Substitutions in an antibody against a Leptospira STAS domain protein

The target was a STAS domain protein from Leptospira. Its site consisted largely of strands and neighboring loops, where charged side chains lay among nonpolar ones. Every structure and outcome described here was computed, and none came from a binding experiment.

Target sequence: MSLEIKVSELGQKNSRPIFHLELSGEASIYFVLDWKSKIQSLLDKNPIRIEIDTSSLEKVDSSFVQSLILLKKDSLDRSWDLAILNHPKCLLEFYDLYGLIGFFQDRIRISKKDSSEFKFSYGLEKV

Starting antibody Fv: VH: QVQLVQSGAEVKKPGASVKVSCKASGYNFANYELHWVRQAPGQGLEWMGYIFQKKGEIKYNEKFRGKATMTSDTSASTAYMELSSLRSDDTAVYYCARSISEYYRLYYWGQGTTVTVSS VL: DIVMTQSPSTLSASVGDRVTITCKASQDIGELLAWYQQKPGKAPKLLISDADVLMSGVPSRFSGSGSGTEFTLTISSLQPDDFATYFCQQAEQVPVTFGQGTKLEIK

Antibody residues are marked HC (heavy chain) or LC (light chain), and unmarked residues belong to the target. Numbering is sequential along each chain.

In the starting complex, CDR-H1 formed hydrogen bonds to K6, E22, D53, S55 and S56, while HC E33 and HC E57 made salt bridges with R109. In CDR-H3, HC I100 rested against L10 and HC R105 paired with E51. CDR-L2 ran along the target strand from L10 to K13.

The first candidate, HC E102I in CDR-H3, was predicted to diminish binding greatly. The glutamate had only grazed L85 and R107, yet with isoleucine the antibody could not be placed reliably on the target. Such faint contacts did not explain the loss, and the starting design remained the current lead.

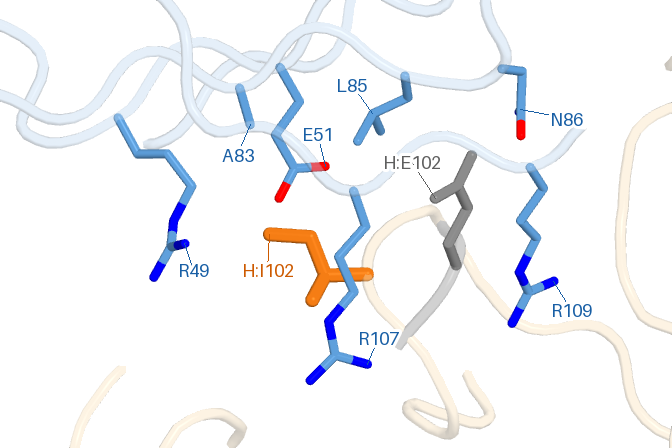
HC E102I, with the old side chain gray, the new one orange, and target residues including L85 and R107 blue. Only one of the repeated predictions is pictured each time, with dashes for its possible hydrogen bonds; the text goes by what most predictions agree on, which may be fewer bonds.

The next candidate combined HC Y32H, HC K55D, HC I100L and HC S101G, and predicted binding was improved. In CDR-H1, histidine gave up the tyrosine's hydrogen bonds to E22 and D53. In CDR-H2, the lysine had lain against R109 and bonded to the backbones of H87 and R109, whereas aspartate met S111. In CDR-H3, leucine kept the L10 contact and also reached H20, while glycine, like serine, made little contact.

Elsewhere, HC R98 gained a salt bridge with E22 and LC S56 added hydrogen bonds to the backbones of E9 and L10, although some contacts with S55 and V127 were lost. Broader leucine packing and less positive charge near R109 may have helped, but no substitution could be credited alone. All four entered the current lead.

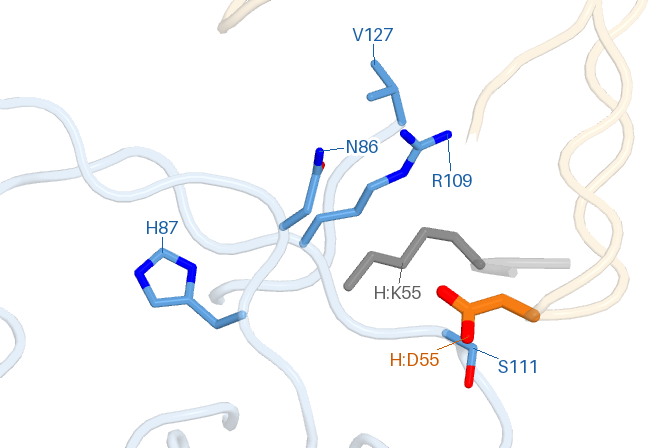
HC K55D with target residues including H87, R109 and S111.

When HC E102I was made in this new background, predicted binding was essentially unchanged, and the substitution was not kept. Here the glutamate had formed a salt bridge with R49 and touched L85, while isoleucine leaned on R107, perhaps an even trade. The effect of a substitution could thus depend on the surrounding sequence.

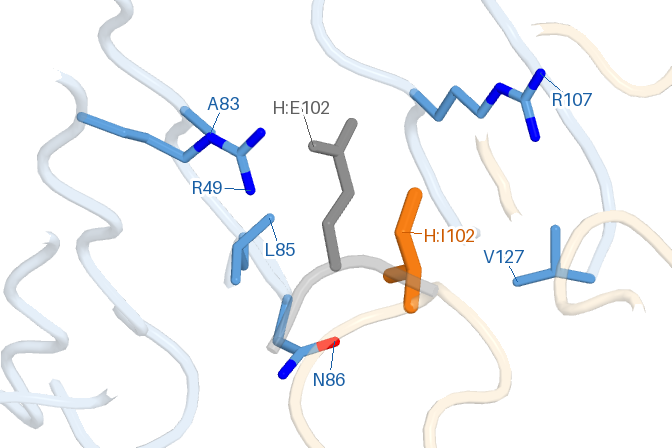
HC E102I with target residues including R49, L85 and R107.

HC N28I in CDR-H1 left predicted binding about the same. Asparagine and isoleucine each merely brushed S56, so there was probably little to gain or lose at this stage. The asparagine stayed.

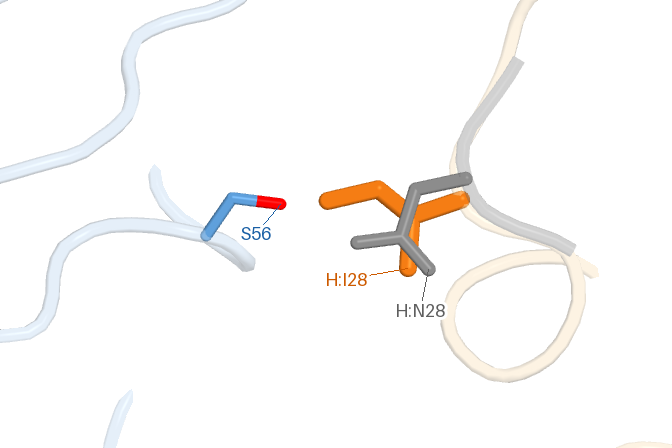
HC N28I with target residue S56.

HC E33D in CDR-H1 was predicted to boost binding and joined the current lead. Aspartate, shorter by one methylene group, preserved the salt bridge with R109. That arginine lost its bonds to HC Y50 and HC E57 but gained packing from HC E102, which also formed a hydrogen bond to the N86 backbone, while HC Y103 settled against L85. The shorter acid may have held R109 in a position that let CDR-H3 fit more closely.

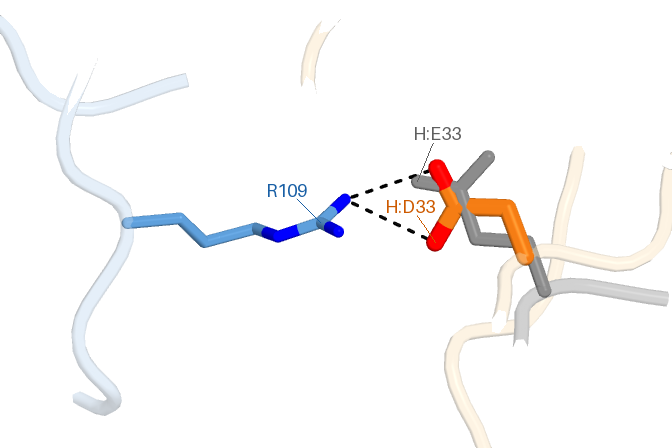
HC E33D with target residue R109.

With HC G101E in CDR-H3, predicted binding was reduced. Glycine had scarcely touched L85, N86 and R109. Glutamate pressed against H20 and L85 and hydrogen-bonded to N86, but brought its negative charge close to D53. The antibody shifted, losing CDR-H1 hydrogen bonds to S56 and the bridge between HC R98 and E22. Bulk and repulsion probably outweighed the new contacts, and glycine was retained.

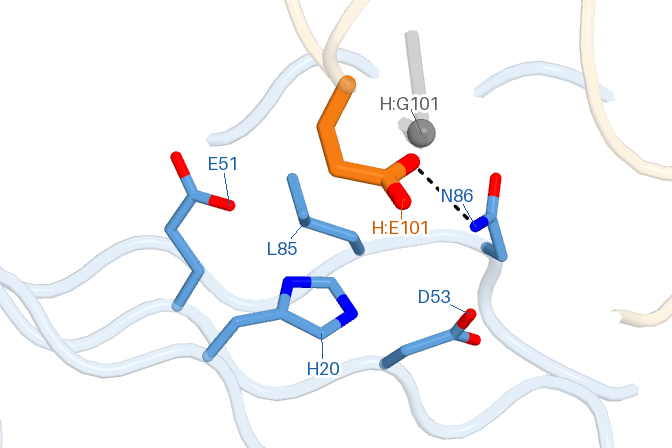
HC G101E with target residues including H20, D53, L85 and N86.

LC L32Y in CDR-L1 reduced predicted binding and was set aside. Leucine had made glancing contact with R107, and tyrosine found no lasting partner. HC E102 lost its contacts with N86 and R109, and HC Y103 left L85, although HC H32 and HC E57 gained polar contacts. The larger ring may have acted indirectly by disturbing CDR-H3.

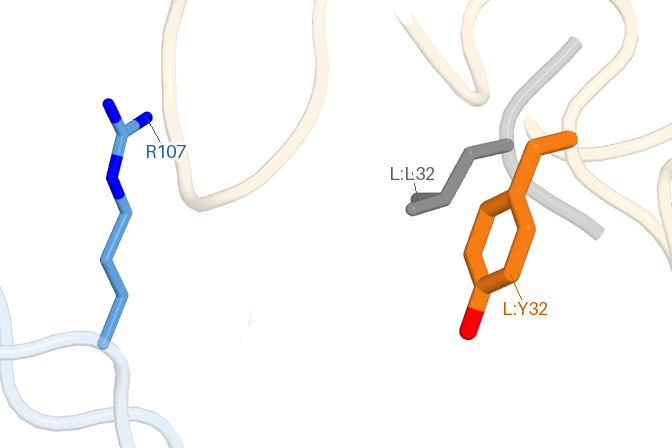
LC L32Y with target residue R107.

HC Y107H in CDR-H3 was predicted to diminish binding sharply, so the current lead stood. Tyrosine had covered L10, whereas the smaller, more polar histidine made no persistent contact. Salt bridges from HC R98 to E22 and from LC E92 to R107 also disappeared, suggesting that the tyrosine supported the surrounding loops as well as touching the target.

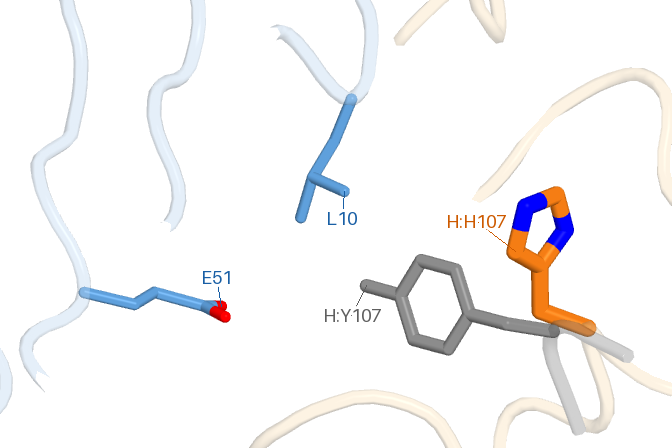
HC Y107H with target residues L10 and E51.

Predicted binding was reduced by HC L100E in CDR-H3. Glutamate kept the leucine's contacts with L10 and H20 and even added a hydrogen bond to H20. However, HC R98 parted from E22, and HC E102 from R107. Placing a charge against nonpolar L10 probably cost more in lost hydration than the new bond repaid. Leucine remained.

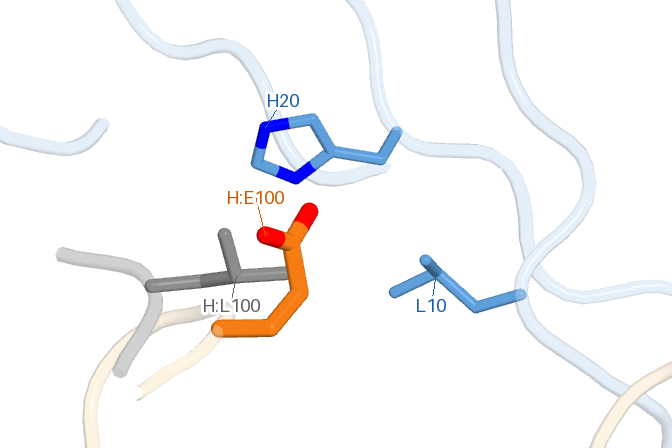
HC L100E with target residues L10 and H20.

A candidate carrying HC G26L, HC N28D, HC Y104K and LC D52N showed greatly reduced predicted binding. In CDR-H1, leucine lost the glycine's backbone hydrogen bond to K6, while aspartate kept the asparagine's bond to S56 and added another to S55. In CDR-H3, a tyrosine that had skimmed R107 became a lysine close to the like charge of R109. In CDR-L2, asparagine still touched K13 but could not maintain the aspartate's salt bridge.

New contacts, including a bridge from LC E31 to K13, came with the loss of CDR-H3 packing against R107 and of the HC R98 bridge to E22. Several substitutions were plausible causes, but their effects could not be separated. None was carried forward.

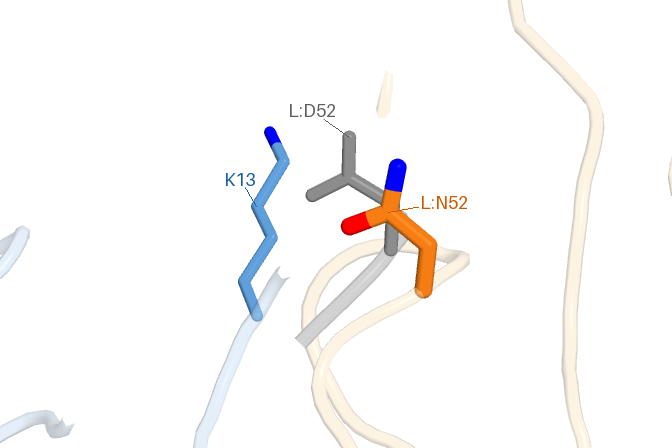
LC D52N with target residue K13.

HC D33G was predicted to diminish binding and was not adopted. Removing the side chain abolished its salt bridge with R109. HC Y50 regained a hydrogen bond to that arginine, apparently an inadequate replacement for the charge pair.

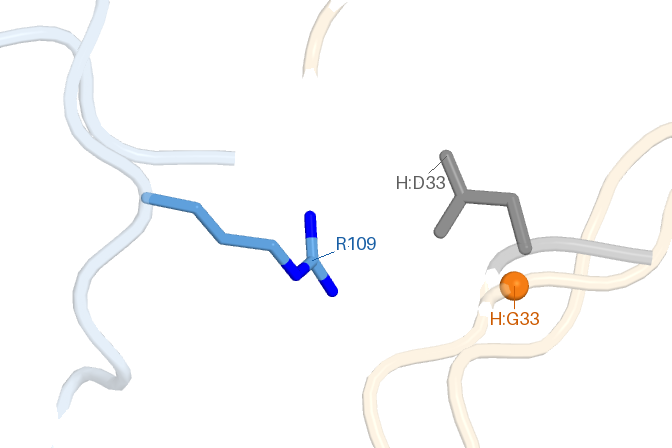
HC D33G with target residue R109.

With HC R105T in CDR-H3, predicted binding was improved, and this candidate became the current lead. Arginine had paired with E51 but also sat near the positive R49, whereas threonine had no regular contact with the target. HC H32 gained a hydrogen bond to D53, as did the HC L100 backbone to N86, while packing was lost between HC F52 and R109, HC Y103 and L85, and HC Y107 and L10. Relief of repulsion or crowding may have been worth more than the salt bridge.

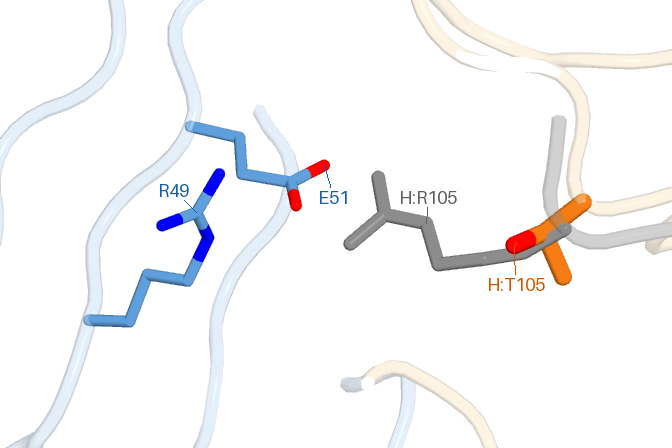
HC R105T with target residues R49 and E51.

HC D33R greatly reduced predicted binding and was discarded. The salt bridge with R109 gave way to facing positive charges, and contacts with D53, N86 and L85 were lost elsewhere. Charge offered a consistent reading of this position: either acid paired with R109, glycine forfeited the attraction, and arginine reversed it.

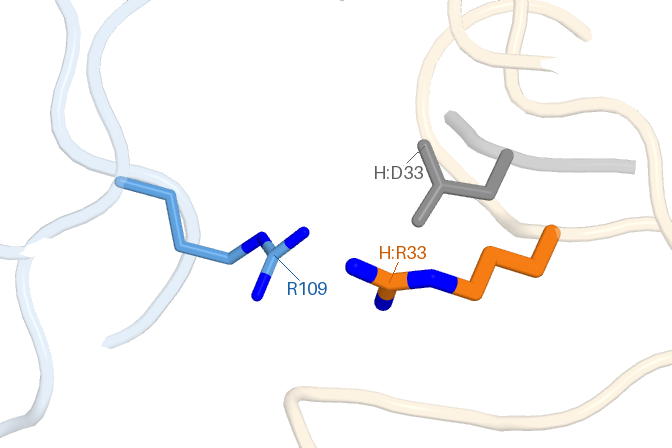
HC D33R with target residue R109.

HC Y27L in CDR-H1 was predicted to diminish binding, and tyrosine was kept. Both residues lay at the fringe of E22, and HC K54 actually gained a hydrogen bond to the S55 backbone. The contacts did not account for the decline.

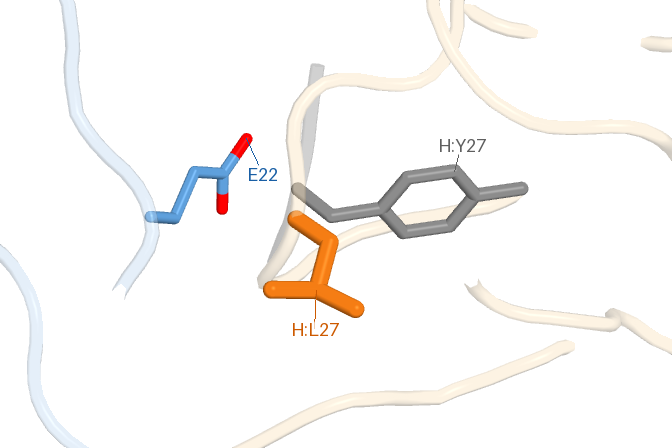
HC Y27L with target residue E22.

For HC F52L in CDR-H2, predicted binding was about the same. Phenylalanine had rested on V127, while leucine only brushed R109, suggesting that the aromatic contact contributed little. The current lead was retained.

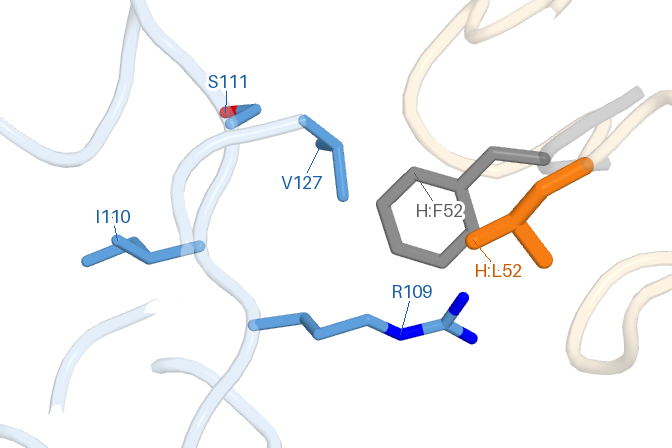
HC F52L with target residues including R109 and V127.

The best design overall carried HC Y32H, HC E33D, HC K55D, HC I100L, HC S101G and HC R105T, with the light chain unaltered. Its interface was modelled with confidence, and its predicted binding was greatly improved over the start.

Final antibody Fv: VH: QVQLVQSGAEVKKPGASVKVSCKASGYNFANHDLHWVRQAPGQGLEWMGYIFQKDGEIKYNEKFRGKATMTSDTSASTAYMELSSLRSDDTAVYYCARSLGEYYTLYYWGQGTTVTVSS VL: DIVMTQSPSTLSASVGDRVTITCKASQDIGELLAWYQQKPGKAPKLLISDADVLMSGVPSRFSGSGSGTEFTLTISSLQPDDFATYFCQQAEQVPVTFGQGTKLEIK

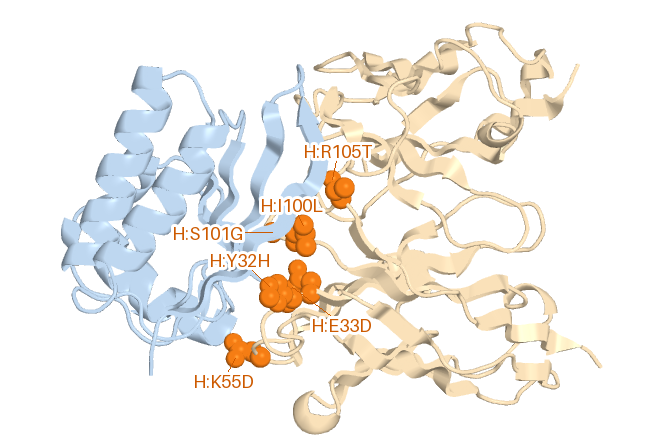
The whole final complex, with the target pale blue, the antibody pale orange, and side chains that differ from the start as orange spheres.

Against this target, the predictions favored an acid facing R109, with aspartate the best residue tried at HC 33. They preferred leucine to glutamate at HC 100, against L10 and H20, glycine to glutamate at HC 101, and a small neutral threonine to arginine at HC 105. Around these positions, the favored interface paired HC R98 with E22, LC D52 with K13 and LC E92 with R107. CDR-H1 supplied hydrogen bonds to K6, D53, S55 and S56, HC E102 and HC Y103 lay against R107, and CDR-L2 bonded to the target backbone from E9 to Q12.

The predictions also favored keeping HC Y27, HC Y107 and LC L32, despite their limited direct contact in the final complex. They disfavored positive charge near R109, an added acid crowding D53 or L10, and changes accompanied by loss of the HC R98 bridge to E22, a recurring feature of candidates with reduced predicted binding.